The site on this DUF4347 domain-containing protein from Nisaea poses a mixed chemical problem. It is mostly loops, where nonpolar prolines and leucines lie among histidines, charged side chains and backbone groups. A binder, here a nanobody, has to cover the greasy patches while giving the polar groups suitable partners.

Target sequence: MAGYDTITSWDPVPAVDHLETIVAIDNRVPDSEFLLAALAVPAQTIRIGPDDDALSRILKTVRKSPGNRLVIICHGAPGALLLGEHTVTRDMLLTHRNTLSRIGRALRGAPISLYACSVAHGRDGRAFLAALASGTGCPVSASSLSVGDASKGGKWSLNTMVSTDPSRLPGRAEPSDAGPFDPDKLPAYQHLL

Starting nanobody: QVQLQESGGGLVQAGGSLRLSCAASGRISKILLSGWYRQAPGKERELVATINDHGSTSYADSVRGRFTIARDNAKNTVYLQMNSLNPEDTAVYYCNALIIGSGSRSTEHYWGQGTQVTVSS

Here is the predicted structure of the unmutated complex.
Amino acid sequence: MAGYDTITSWDPVPAVDHLETIVAIDNRVPDSEFLLAALAVPAQTIRIGPDDDALSRILKTVRKSPGNRLVIICHGAPGALLLGEHTVTRDMLLTHRNTLSRIGRALRGAPISLYACSVAHGRDGRAFLAALASGTGCPVSASSLSVGDASKGGKWSLNTMVSTDPSRLPGRAEPSDAGPFDPDKLPAYQHLL
Amino acid sequence: QVQLQESGGGLVQAGGSLRLSCAASGRISKILLSGWYRQAPGKERELVATINDHGSTSYADSVRGRFTIARDNAKNTVYLQMNSLNPEDTAVYYCNALIIGSGSRSTEHYWGQGTQVTVSS
Repeated sequence: MAGYDTITSWDPVPAVDHLETIVAIDNRVPDSEFLLAALAVPAQTIRIGPDDDALSRILKTVRKSPGNRLVIICHGAPGALLLGEHTVTRDMLLTHRNTLSRIGRALRGAPISLYACSVAHGRDGRAFLAALASGTGCPVSASSLSVGDASKGGKWSLNTMVSTDPSRLPGRAEPSDAGPFDPDKLPAYQHLL
Repeated sequence: QVQLQESGGGLVQAGGSLRLSCAASGRISKILLSGWYRQAPGKERELVATINDHGSTSYADSVRGRFTIARDNAKNTVYLQMNSLNPEDTAVYYCNALIIGSGSRSTEHYWGQGTQVTVSS
């Protein structure tokens, strides 16, 4: 199941739990208010609607709160985020390199975590994550598996992490297997992303 | 309510071919993503192939070049053509679709019942 594990002999710089959090969640996520209420960290939240340019909405928010880590919650597919008006794919990332660079600068290299099914799956997933990491300059974490309700085969841990500078990656994508969510509340979420 | 109905599984000799079908019915506004998963005994379920509402496809590395996913929008049906089958392809195959139901704002995953594919050596 896990794509990698923590190096036990030493840890890199402190993980995301020392950063404030920006959460972008797609309106199509079922029971999204439950997930937002289950966040175990203070967060600025934006909702991405079906008419939104997702990258522009994210950029606008992260510029107002620089140096925060970014969490994206949406439905996924191999190499794709179903986020906003247009599916965010590798090709979209490559045609929007300036926007990605600006997002990365606003985040000041802080991690990006993608809570969406199958985004890291296969060659398409690997290529997508590489494009996002290179375009933003931020470490990117995602799952090659289903994300969500365990009774439906989902997990909340992110098993794939990509960076342009792997020597600076933390040992784990998130501090716990529940990510930024309260592990006591999360088992009641009954959907897959 | 939405239902997915799978068909086309069965027993086939190594090197053979099968075509799976998955028909979606019920109160459907839009199918955003269709896919095939498989689960062999004692193994975790794995994603095999996907196709989105614009026709873009993706495949697991283990099946790329041998399997083809396609869909017929007029019939709300997705197909998995499986060629050059080997015993490692033996599994229960599940159709999954990410669907906006009529009268619903949220988007849900729906699953078929599973169809057995057995590849004999």

Binding has not been measured, so every structure and outcome here is a computed prediction. Residues are numbered sequentially along each chain, and CDR1 to CDR3 are the nanobody's variable loops. Each round changes the current lead, which at first is the starting nanobody.

## Round 1: positions 98 and 106

Do Leu98→Glu and Ser106→Arg weaken or strengthen the binder's grip?

Prediction: They weaken it greatly. In the current lead, these CDR3 residues rest against the target's His75 and Pro30, respectively. The variant has no reliable placement. Burying new charges may be costly, but neither change is tested alone.

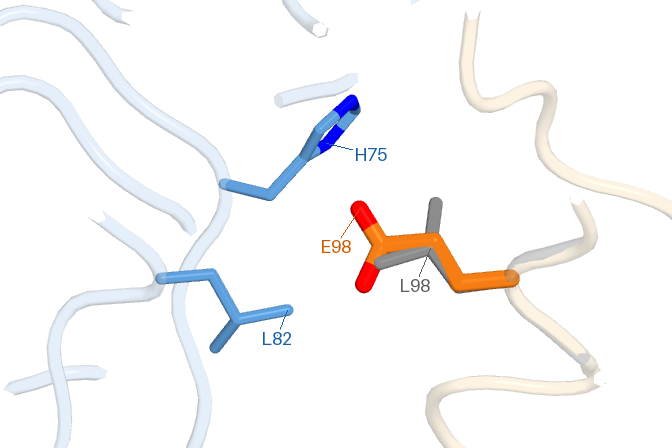
Leu98→Glu is overlaid on the earlier pose near target His75 and Leu82, with the old side chain gray, the new one orange and target residues blue. Dashes in these pictures mark polar contacts in a single prediction; only those that persist from model to model count as bonds in the text.

## Round 2: positions 33 and 108

Are Leu33→Ile and Glu108→Asp bad news for binding?

Prediction: No, they are good news, and both are carried forward. Residue 33 in CDR1 shifts from target Ala77 to Leu82. The shorter Asp108 gives up target Pro30 but keeps its hydrogen bond to His191 and now lies against that residue. Binder Trp111 also gains contact with target Leu192. Snugger packing may explain the improvement.

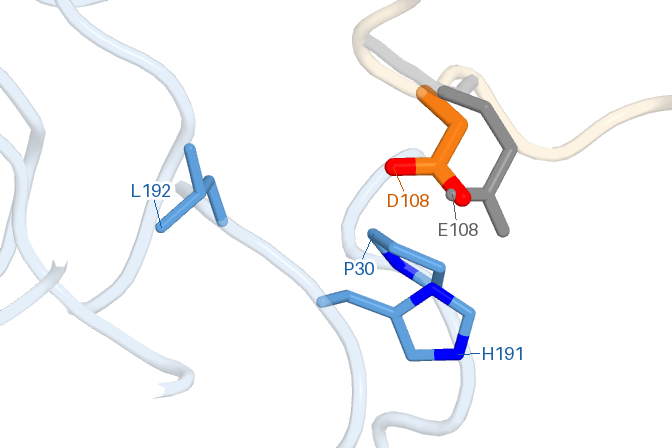
Glu108→Asp is shown with target Pro30, His191 and Leu192.

## Round 3: positions 58 and 109

How do Ser58→Ala and His109→Ile affect recognition of the target?

Prediction: Recognition suffers badly. Ser58 in CDR2 touches target Pro78 and hydrogen-bonds to Asp124, while His109 in CDR3 touches target Leu192 and hydrogen-bonds to the Leu193 backbone. Neither replacement side chain can form such bonds, which may be why no dependable pose emerges.

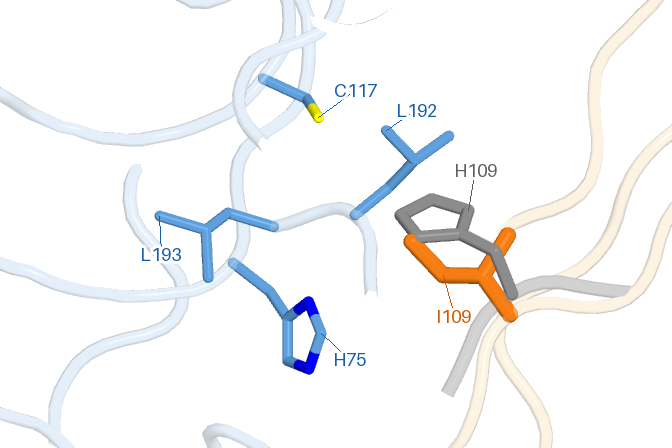
His109→Ile is overlaid on the earlier pose near target His75, Leu192 and Leu193.

## Round 4: positions 32 and 108

Is the variant with Leu32→Val and Asp108→Trp a stronger or weaker binder than the current lead?

Prediction: Much weaker. Val32 in CDR1 still reaches target Leu82. Trp108 covers target Pro30 and His191 but loses the hydrogen bond to His191, suggesting that extra surface is a poor substitute for a polar partner.

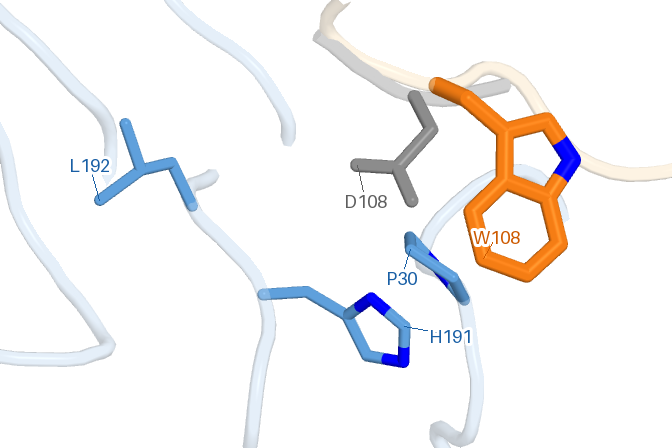
Asp108→Trp is shown with target Pro30, His191 and Leu192.

## Round 5: positions 98 and 109

Will the variant with Leu98→Asn and His109→Tyr bind worse?

Prediction: Yes, far worse. A polar amide replaces the leucine against target His75, and a larger ring replaces the histidine beside target Leu192. Either could disturb the fit, but the pose is too uncertain to tell.

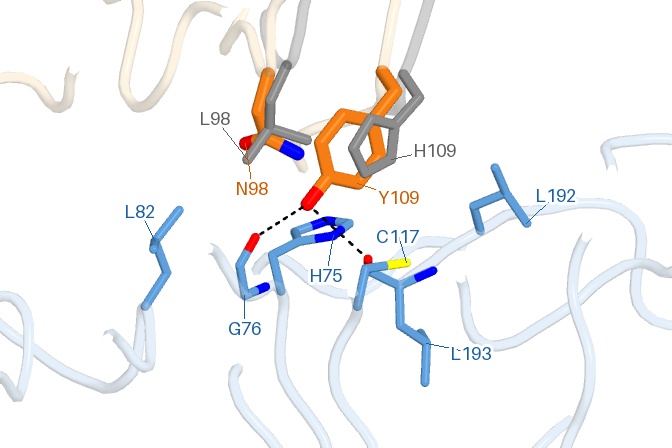
Leu98→Asn and His109→Tyr are shown with target His75, Leu82, Leu192 and Leu193.

## Round 6: positions 57 and 98

Do Thr57→Asn and Leu98→Tyr loosen or tighten the grip?

Prediction: They loosen it sharply. Thr57 in CDR2 only grazes target Asp124, whereas Leu98 sits against target His75. Crowding by tyrosine is plausible, although the variant offers no trustworthy pose to confirm it.

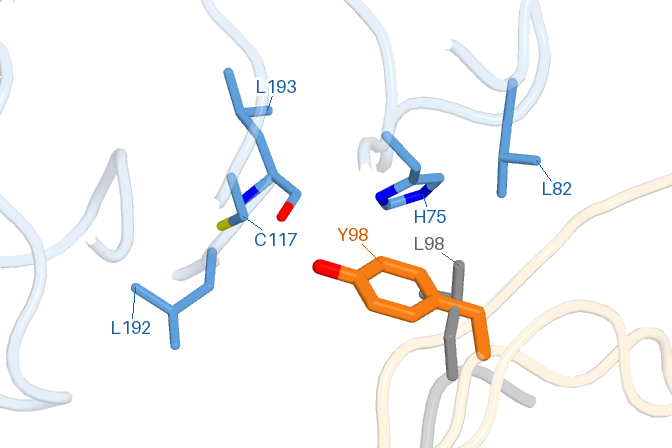
Leu98→Tyr is shown with target His75, Leu82 and Cys117.

## Round 7: positions 58 and 107

Do Ser58→Thr and Thr107→Val spell trouble for binding?

Prediction: Yes, serious trouble. Thr58 touches target Pro78 and Asp124 but lacks serine's hydrogen bond to the latter. Val107 in CDR3 keeps the backbone hydrogen bonds to target Arg28 and His75, and adds packing against Arg28. Elsewhere, binder Leu47 loses its backbone hydrogen bond to target His121. The polar losses may outweigh the added packing.

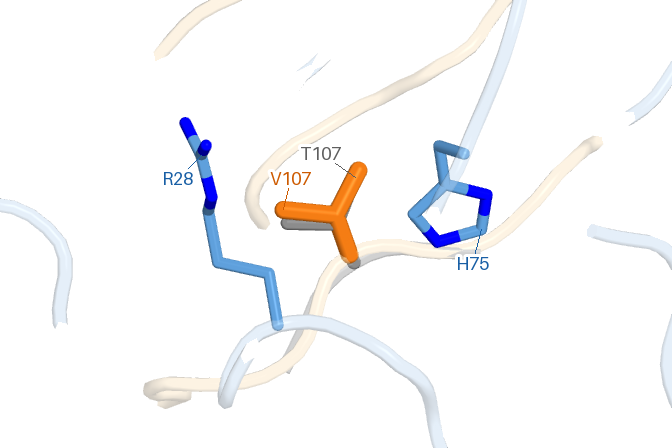
Thr107→Val is shown with target Arg28 and His75.

## Round 8: positions 108 and 109

What do Asp108→Tyr and His109→Tyr do to recognition?

Prediction: Recognition suffers severely. Tyr109 preserves histidine's contacts and adds packing against target Leu193. Tyr108, like tryptophan earlier, lies against target Pro30 and His191 without the hydrogen bond. Binder Leu47 also loses its bond to target His121, and binder Trp111 leaves target Leu192, so the larger rings may unsettle the wider interface.

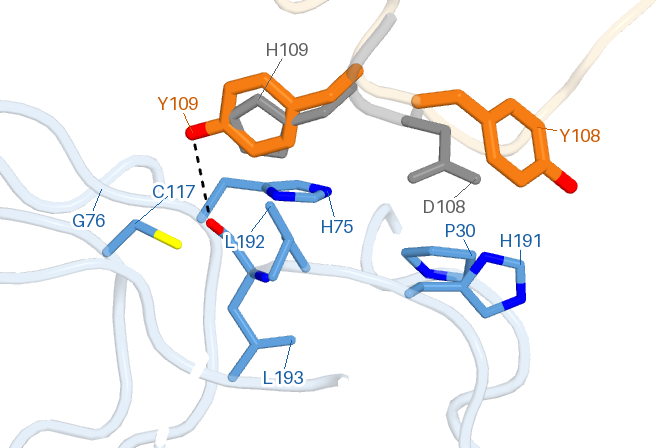
Asp108→Tyr and His109→Tyr are shown with target Pro30, His191, Leu192 and Leu193.

## Round 9: positions 98 and 108

Do Leu98→Ala and Asp108→Glu make a stronger or weaker binder than the current lead?

Prediction: A far weaker one. The nanobody adopts a different pose: Ala98 has no lasting contact, and Glu108 merely brushes target Lys152 instead of bonding to His191. Glutamate makes that bond in the starting design, so leucine's lost contact with target His75 is the likelier cause, though it is not isolated.

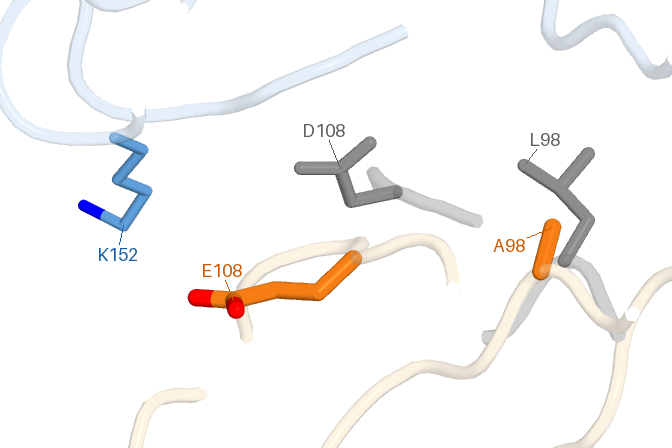
Leu98→Ala and Asp108→Glu are shown with target Lys152, the old binder overlaid on the new pose.

## Round 10: positions 50 and 58

Is binding going to be worse with Thr50→Gly and Ser58→Ala?

Prediction: Yes, much worse. Both original CDR2 residues lean on target Pro78, and the variant cannot be placed with confidence. Trimming them probably uncovers the proline, besides removing the hydroxyl that bonds to target Asp124.

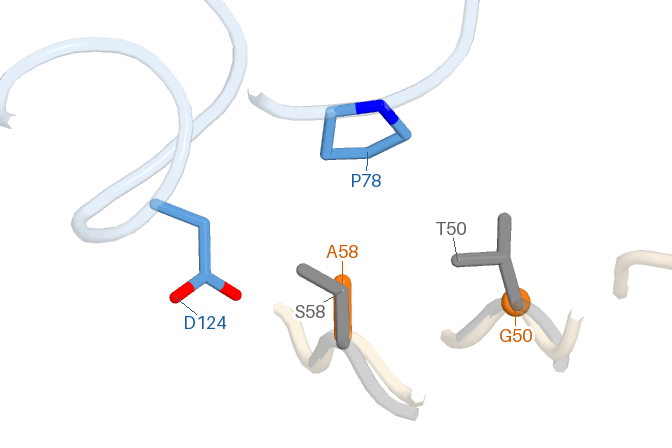
Thr50→Gly and Ser58→Ala are overlaid on the earlier pose near target Pro78 and Asp124.

## Round 11: positions 33 and 107

Do Ile33→Leu and Thr107→Val weaken or strengthen the hold on the target?

Prediction: They weaken it greatly. Leu33 returns from target Leu82 to Ala77. Val107 again keeps the backbone bonds and presses against target Arg28 and His75. Exchanging threonine's hydroxyl for a methyl may suit these polar neighbours poorly, but the contacts do not clearly explain so large a drop.

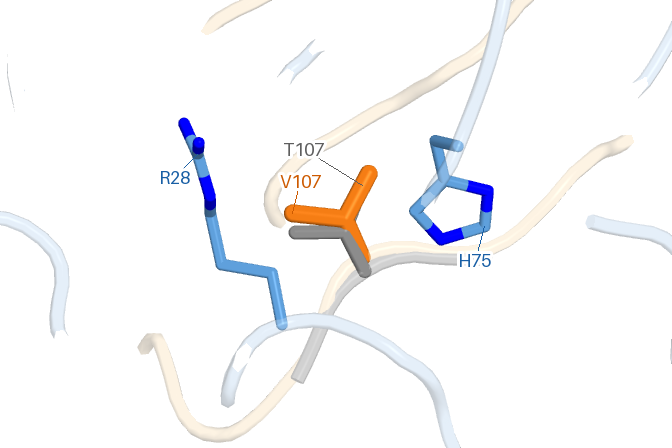
Thr107→Val is shown beside target Arg28 and His75.

## Round 12: positions 106 and 107

Are Ser106→Tyr and Thr107→Ser bad news for binding?

Prediction: No, binding improves, and this variant becomes the current lead. Tyr106 extends serine's contact with target Pro30 to include Arg28. Ser107 keeps the backbone bonds and trades packing against target His75 for an additional hydrogen bond to it. Aromatic rings sit well against proline and arginine, and hydroxyls pair well with histidine, so either change may contribute.

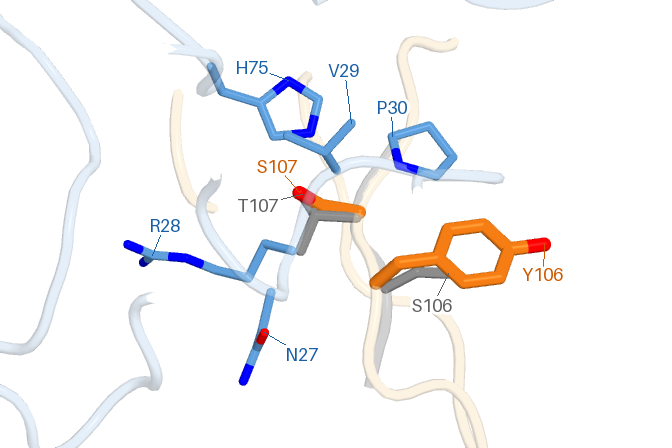
Ser106→Tyr and Thr107→Ser are shown with target Arg28, Pro30 and His75.

## Round 13: positions 98 and 106

How does recognition respond to Leu98→Phe and Tyr106→Arg?

Prediction: It deteriorates sharply, leaving no credible pose. Phenylalanine may fit against target His75 less well than leucine. Arginine, meanwhile, replaces the ring on target Arg28 and Pro30 with a positive charge that Arg28 could repel.

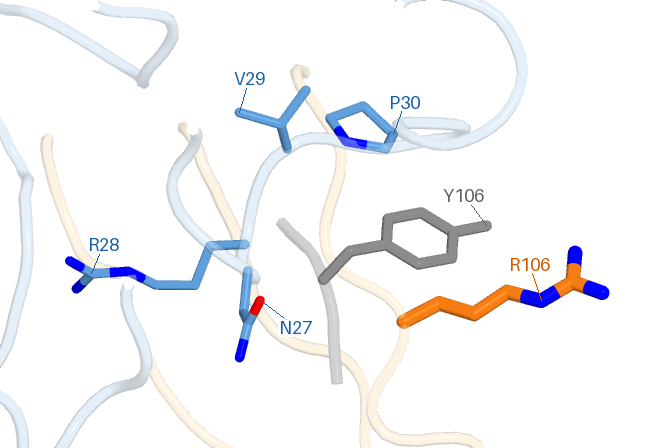
Tyr106→Arg is overlaid on the earlier pose near target Arg28 and Pro30.

## Round 14: positions 100 and 107

Is the variant with Ile100→Leu and Ser107→Ala a stronger or weaker binder?

Prediction: Neither, it is about on par with the current lead, which stays unchanged. Residue 100 in CDR3 has no persistent contact in either form. Ala107 loses the side-chain hydrogen bond to target His75 but retains the backbone bonds to Arg28 and His75, suggesting that small size matters more here than the hydroxyl.

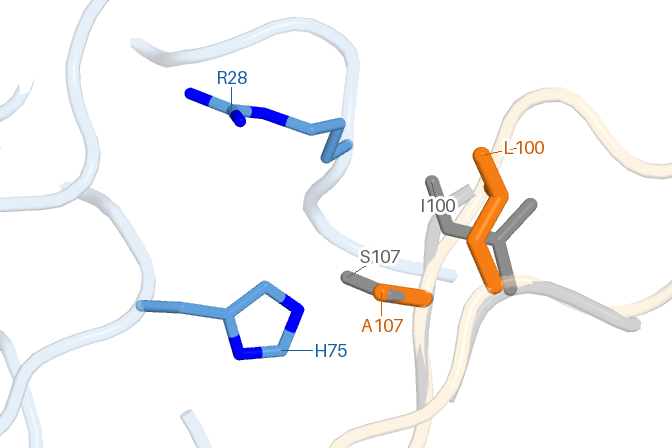
Ile100→Leu and Ser107→Ala are shown with target Arg28 and His75.

## Round 15: positions 105 and 108

Will the nanobody bind worse with Arg105→His and Asp108→Gly?

Prediction: Yes, far worse. Arg105 only skims target Asn27 and Arg28, while Asp108 hydrogen-bonds to target His191. Glycine removes that side chain and may make CDR3 floppier, but without a reliable pose the cause stays uncertain.

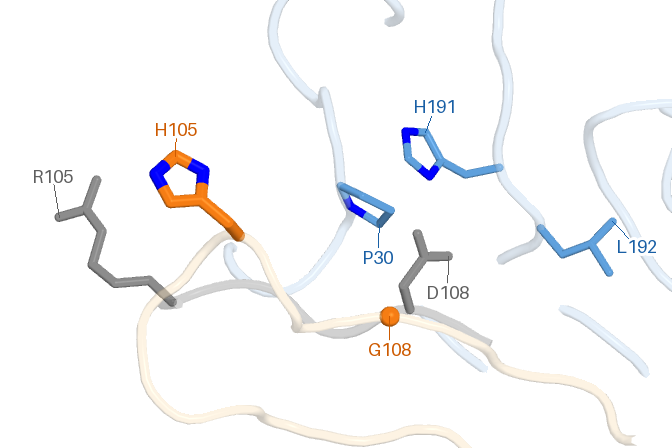
Arg105→His and Asp108→Gly are overlaid on the earlier pose near target Pro30, His191 and Leu192.

## What this target wants

The best design is the lead from round 12, carrying Leu33→Ile, Ser106→Tyr, Thr107→Ser and Glu108→Asp. It is predicted to bind far better than the starting nanobody, with a confidently modelled interface.

Final nanobody: QVQLQESGGGLVQAGGSLRLSCAASGRISKILISGWYRQAPGKERELVATINDHGSTSYADSVRGRFTIARDNAKNTVYLQMNSLNPEDTAVYYCNALIIGSGSRYSDHYWGQGTQVTVSS

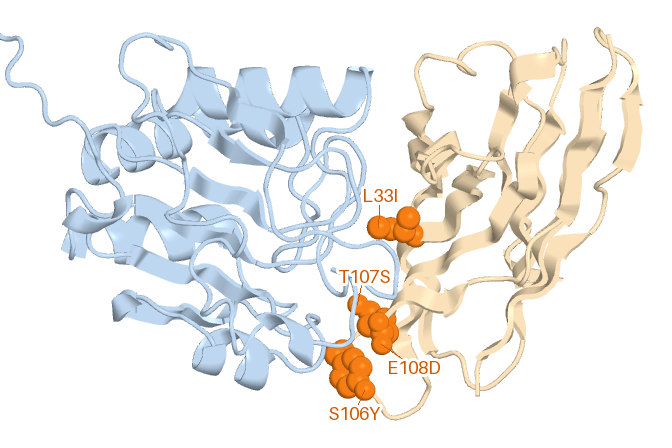
The whole final complex shows the target in pale blue and the binder in pale orange, with side chains that differ from the start as orange spheres.

In CDR3, the predictions favor leucine at 98 against target His75, tyrosine at 106 over target Arg28 and Pro30, and a small residue at 107 whose backbone bonds to target Arg28 and His75. They also favor aspartate at 108 for target His191 and histidine at 109 for target Leu192 and Leu193.

Elsewhere, they favor aliphatic side chains at 32 and 33 against target Leu82, and binder Thr50 and Ser58 on target Pro78, with the serine bonding to target Asp124. The nanobody's framework contributes too, though these positions are untested: Arg45 and Leu47 hydrogen-bond to target Lys152 and His121, and Asp61 and Arg64 form salt bridges with target Arg126 and Asp124, respectively.

The predictions discourage replacing binder Leu98, Ser58 or His109, and placing arginine at 106, valine at 107, or glycine or a large aromatic at 108. Because every change comes paired with another, each single-position preference remains an inference.